User: What surface does this minibinder cover on its target, an HTH hxlR-type domain-containing protein from Cuniculiplasma?

Target: MHNGETICITKSEEVLKILGKKYTLLIIGILGNNTEMSFNDIKKSVGCPRSNLLSMRLKEMEYTGIIKRKVMNSRPVSVKYSLTSSGNELRENLIPLFKWIEYNCYANL

Starting binder: SLAEFFEENPNARFALEDILAEHGILADDVLEALRKGELSSDMREAMELLKEMHEEDEAAEEDEEDEELVRRKEAKYQRIFELLEKNQ

Computed backbone of the complex, before any changes:
């Protein structure tokens, strides 16, 4: 009876763990509106100075199903990231949080 | 070996692909050249530095941001960038 609930709880824990890690919410925020971004674009946008850390975060987000990674193997090679359908739904549910942060940053500065 | 490290560490391989793609370099070409002993000394140095960075990142807590450690890692990334640009 509870296999679906157990799966949801386990999947929720994985998503919650990644959401608590540095850069995850920023990456979700900047990939909105069906935006495809290169690794370098993401790195600059979130202000991450550590390429290895950013790559690992992106891999975790891809494994969790939040983003998808597209590798263009023609030369020159490029890698592009975008939100999955699930990632877009997650972002929509995070919008009130982003708005609360925006309001409180300006209101409390 | 260096080739075995990236073959046995999928996370390191994933990061390698992204970093090399910043410079238009296909990771598979580099790994093949490494296995054949045909990688330039500059590229071998860059790959060694990337391996070291991965090992350091795995040893550190993700939320730990010592300013001196961050600066040393940034210098290492700058060296890697210089080496990769020479191979374009």

Advisor: It covers a patch of helices, strands and loops. The binder's second helix lies across target Phe39, Ser55, Lys59, Arg69 and Tyr81, while its fourth and fifth approach target Pro49, Arg50 and Ser51. All structures and binding effects here are computed and would need experiments to confirm them.

User: Taking the starting binder as the baseline, in which direction does L26M push binding?

Advisor: Nowhere much, by prediction, so the baseline stands. Leu26, in a binder loop, rests against target Val77. Methionine is also hydrophobic, but the variant's placement is too uncertain to say whether it keeps that contact.

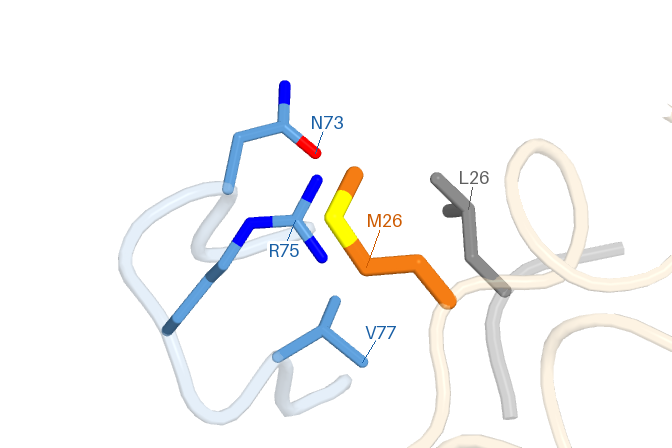
L26M near target Arg75 and Val77, with the old side chain gray, the new one orange and target residues blue. These views use one predicted model apiece and draw its polar contacts as dashes; the discussion ignores those that don't recur across predictions.

User: Would A21W with E22L disrupt binding?

Advisor: Yes, predicted binding suffers. In the binder's second helix, Ala21 meets target Val79 and Glu22 meets target Phe39. Tryptophan may crowd the site and leucine removes a charge, but neither can be singled out, and the variant has no reliable placement.

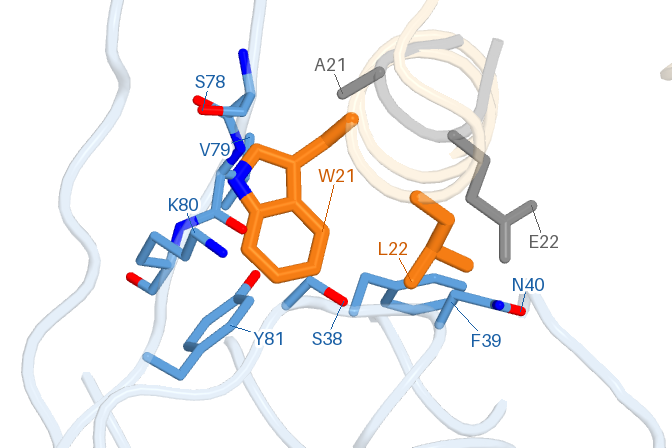
A21W and E22L, overlaid on the earlier pose, near target Phe39 and Val79.

User: Does D18F make a better binder than the baseline?

Advisor: No, a poorer one is predicted, with an uncertain pose. Binder Asp18, in the same helix, touches target Phe39, hydrogen-bonds to Ser55 and Tyr81, and forms a salt bridge with Arg69. Phenylalanine's ring can supply none of those polar bonds.

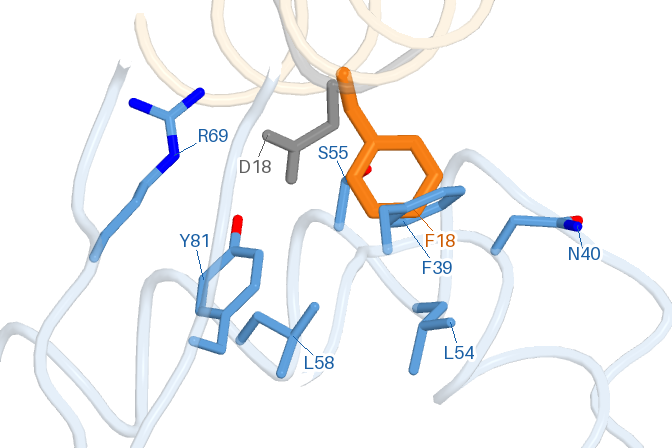
D18F, overlaid on the earlier pose, near target Phe39, Ser55, Arg69 and Tyr81.

User: Which way do F14Q and L26W together push binding?

Advisor: Downward, in the prediction. Binder Phe14 lies against target Ser55, Lys59 and Arg69. Glutamine replaces that ring with a polar group while tryptophan enlarges the binder loop residue beside target Val77. With no dependable pose, the cause stays open.

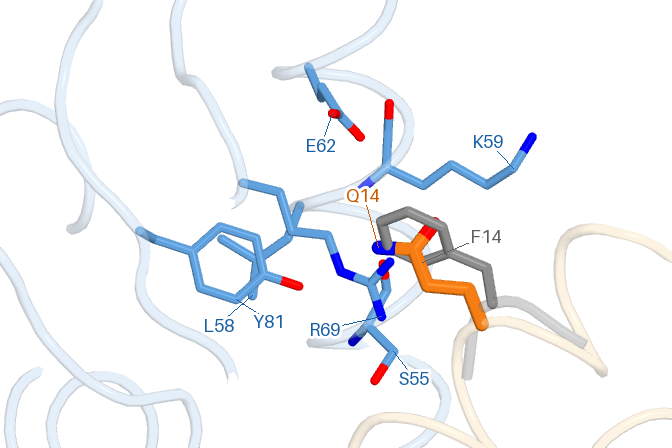
F14Q, overlaid on the earlier pose, near target Ser55, Lys59 and Arg69.

User: Would D18L disrupt binding?

Advisor: Yes, it is expected to, and the pose is again unresolved. Leucine is closer to aspartate in size, so the shared problem is probably losing the carboxylate that engages target Arg69 and Tyr81.

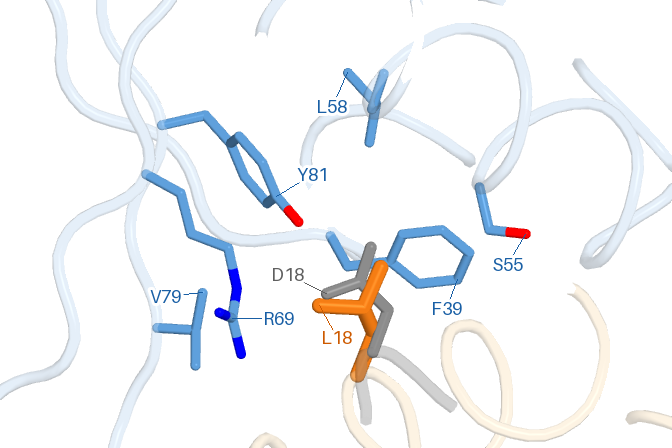
D18L near target Phe39, Ser55, Arg69 and Tyr81.

User: Is the E22K version a better binder?

Advisor: No, it is modelled as poorer. Binder Glu22 sits against target Phe39, and lysine reverses its charge near target Lys43. Repulsion is plausible, though no trustworthy pose shows it.

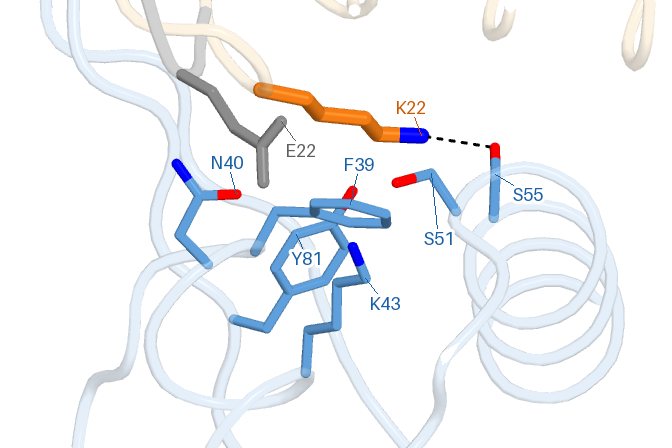
E22K near target Phe39, Asn40 and Lys43.

User: Where does F14P take binding?

Advisor: Predicted binding stays put, and so does the baseline. Proline only grazes target Ser55 and Lys59, and binder Asp18 loses its bond to Ser55. New contacts may compensate: the binder's Ala15 backbone bonds to target Ser55, Ile19 meets target Phe39, and Glu22 trades Phe39 for a hydrogen bond to target Ser38.

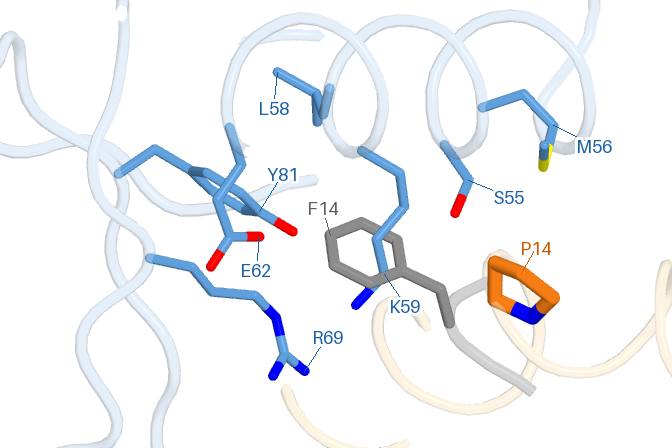
F14P near target Ser55, Lys59 and Arg69.

User: Would Y77K disrupt binding?

Advisor: Yes, the prediction weakens and the pose becomes uncertain. Tyr77, in the binder's fifth helix, leans on target Ser51. Lysine gives up the ring and brings positive charge toward an already basic surface, either of which could hurt.

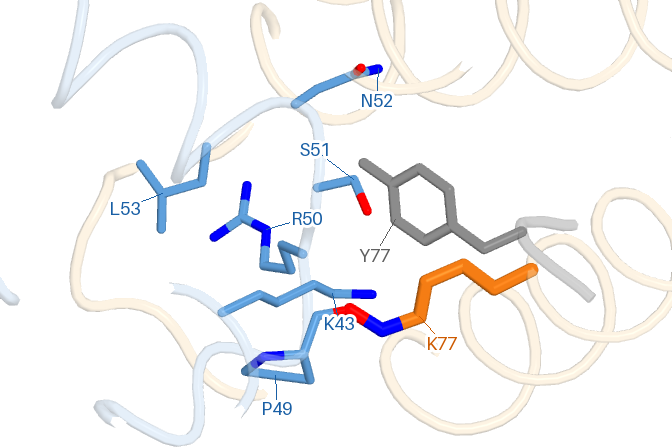
Y77K near target Lys43, Arg50 and Ser51.

User: Does E22D give a better binder?

Advisor: Yes, by prediction, and it becomes the baseline. Where glutamate rested on target Phe39, aspartate hydrogen-bonds to target Ser38 and the Asn40 backbone. The shorter acid seems to suit these donors. Binder Ile19 now meets target Phe39 and binder Asp57 bonds to the target backbone at Ser51 and Asn52, though binder Asp18 releases target Ser55.

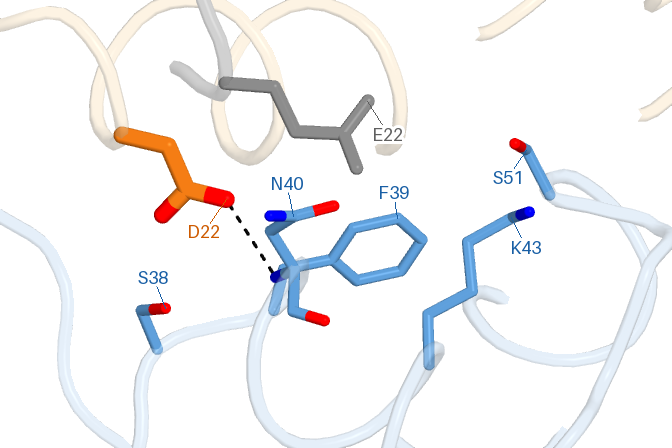
E22D near target Ser38, Phe39 and Asn40.

User: In which direction does A15L push binding?

Advisor: Upward, as computed, so it joins E22D in the baseline. Ala15, in the binder's second helix, hardly reaches target Ser55. Leucine nestles against target Phe39, Ser51 and Ser55, apparently filling spare room, and binder Met53 also gains contact with Ser51.

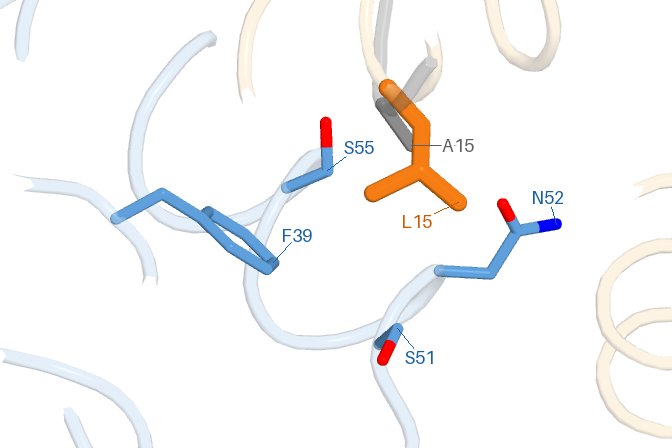
A15L near target Phe39, Ser51 and Ser55.

User: Would L26A disrupt binding?

Advisor: No, predicted binding looks undisturbed, and the baseline keeps leucine. Alanine still touches target Val77 and also meets Arg75, while binder Gly24 gains a backbone hydrogen bond with Val77. This loop position seems not to need bulk.

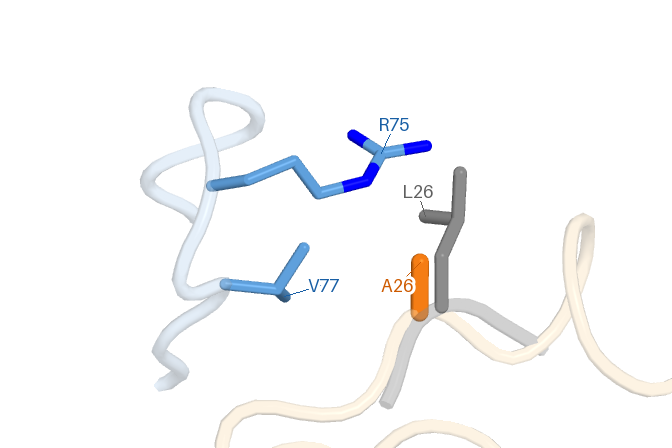
L26A near target Arg75 and Val77.

User: Does E62F with V70E make a better binder?

Advisor: No, a poorer one is expected. Glu62, in a binder loop, has a salt bridge with target Arg57 and a backbone bond to Arg50; phenylalanine keeps no stable contact. In the fifth helix, binder Val70 touches target Pro49, whereas glutamate lies against Arg50. The binder's Met53 and Glu58 also lose target Ser51 and Asn52, respectively. Either mutation could be responsible.

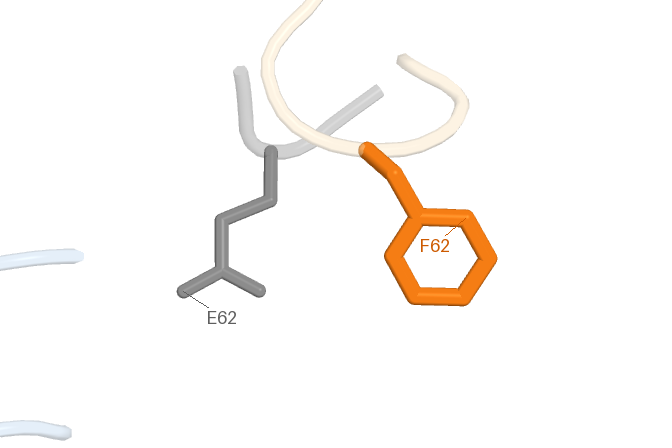
E62F, with the old binder overlaid on the new pose and no target residue close enough to draw.

User: Which way does A21L move binding?

Advisor: Downward, according to the prediction. Alanine touches target Ser78 and Val79, and leucine adds Val71 and Val77. However, binder Asp22 loses its bond to target Ser38, and both it and binder Tyr77 lose packing against target Asn40. The extra bulk may shift the helix out of its best fit.

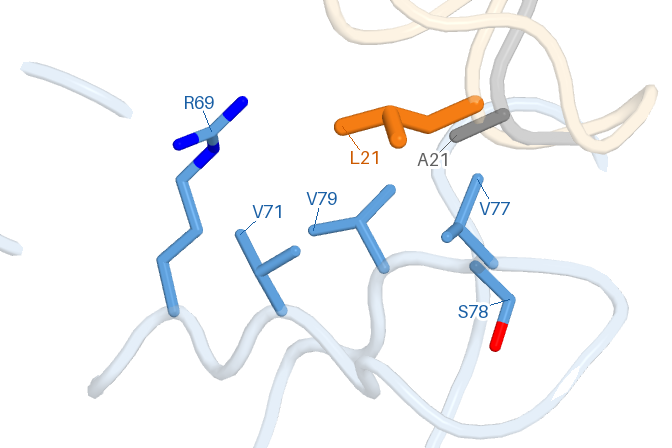
A21L near target Val71, Val77, Ser78 and Val79.

User: Would D57I disrupt binding?

Advisor: Yes, severely in the prediction, leaving no reliable pose. Asp57, in the binder's fourth helix, pairs with target Arg50 and hydrogen-bonds to the backbone of Ser51 and Asn52. Isoleucine's hydrocarbon side chain can do neither, which likely explains the drop.

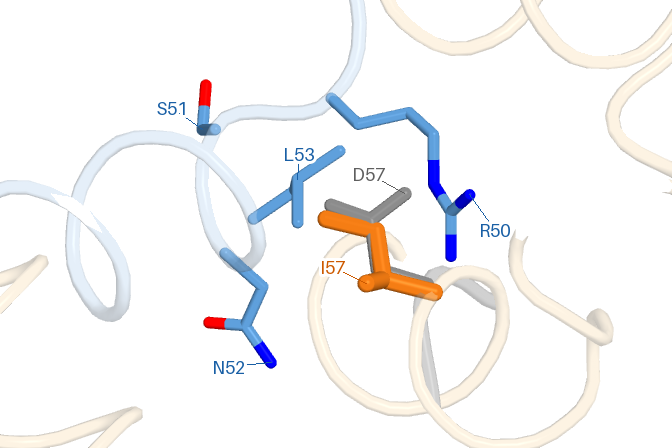
D57I, overlaid on the earlier pose, near target Arg50, Ser51 and Asn52.

User: On the present baseline, does Y77K give a better binder?

Advisor: No, it is predicted to be far poorer, and cannot be placed with confidence. Binder Tyr77 now hydrogen-bonds to target Asn40 and lies against Lys43. Lysine would remove that ring and set like charges close together.

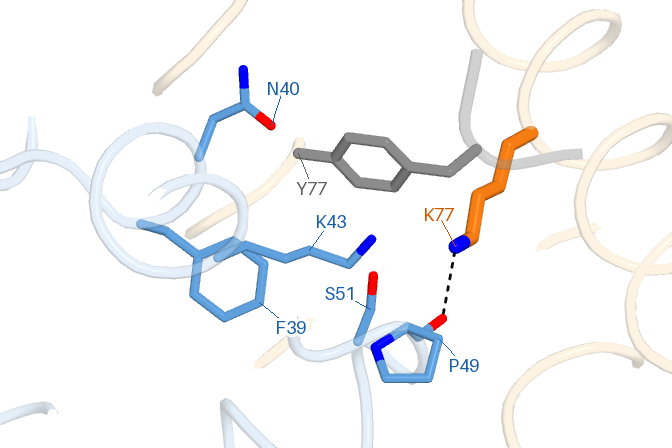
Y77K near target Asn40 and Lys43.

User: In which direction does E62M push binding?

Advisor: Downward, as modelled. Methionine keeps the backbone bond to target Arg50 but loses the salt bridge to Arg57. This single mutation suggests the charge matters, consistent with the trial containing E62F.

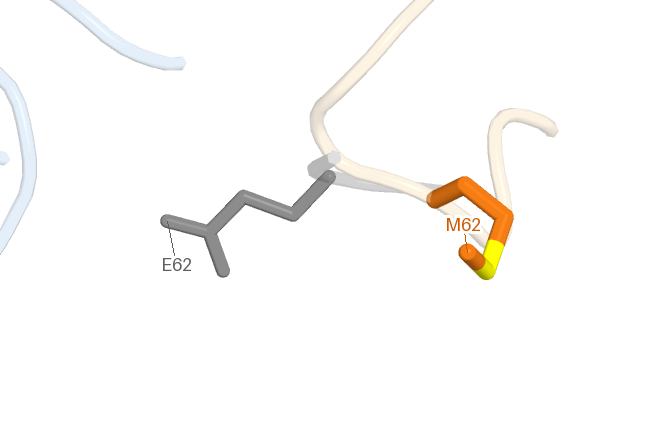
E62M, with the old binder overlaid on the new pose and no target residue near enough to show.

User: Would A60V with K73A disrupt binding?

Advisor: No, predicted binding improves greatly, and both enter the baseline. Lys73, in the binder's fifth helix, holds a positive charge near target Arg50; alanine removes it and just brushes target Pro49. In the binder loop, Val60 only skims Arg50, losing Ala60's backbone bond. Binder Leu69 gains contact with Arg50, binder Asp22 swaps target Ser38 for the Phe39 backbone, and binder Asp57 loses hydrogen bonds to target Arg50 and Asn52. Relieved repulsion is a plausible cause, but neither mutation is tested alone.

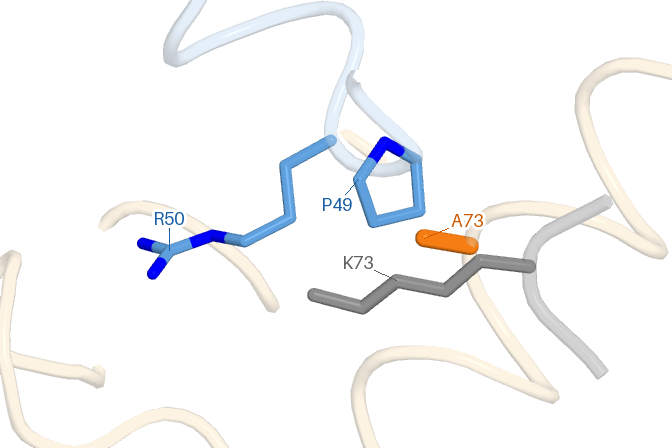
K73A near target Pro49 and Arg50.

User: Which design is best overall?

Advisor: The one carrying A15L, E22D, A60V and K73A. It is predicted to bind far better than the start, with a confidently modelled interface.

Final binder: SLAEFFEENPNARFLLEDILADHGILADDVLEALRKGELSSDMREAMELLKEMHEEDEAVEEDEEDEELVRRAEAKYQRIFELLEKNQ

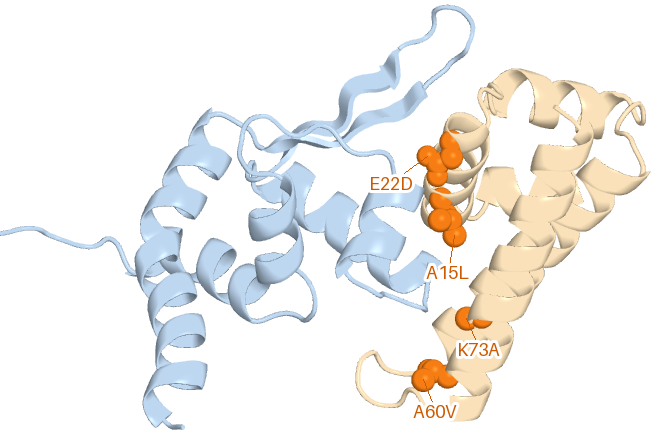
The final complex, with the target pale blue, the binder pale orange and side chains that differ from the start as orange spheres.

User: What does this target want from a binder?

Advisor: The predictions favor well-placed acids: binder Asp18 for target Arg69 and Tyr81, Asp57 for target Arg50, Glu62 for target Arg57, and the short Asp22 for the target backbone at Phe39 and Asn40. They also favor binder Leu15 against target Phe39, a small residue at binder position 21, and binder Tyr77 beside target Asn40 and Lys43. Binder Val60 and Ala73 are supported only as a pair, while positions 14 and 26 tolerate some substitutions.

They argue against replacing those acids with hydrophobic residues, enlarging binder position 21, or putting lysine at binder positions 22, 77 and possibly 73, close to the target's own positive charges.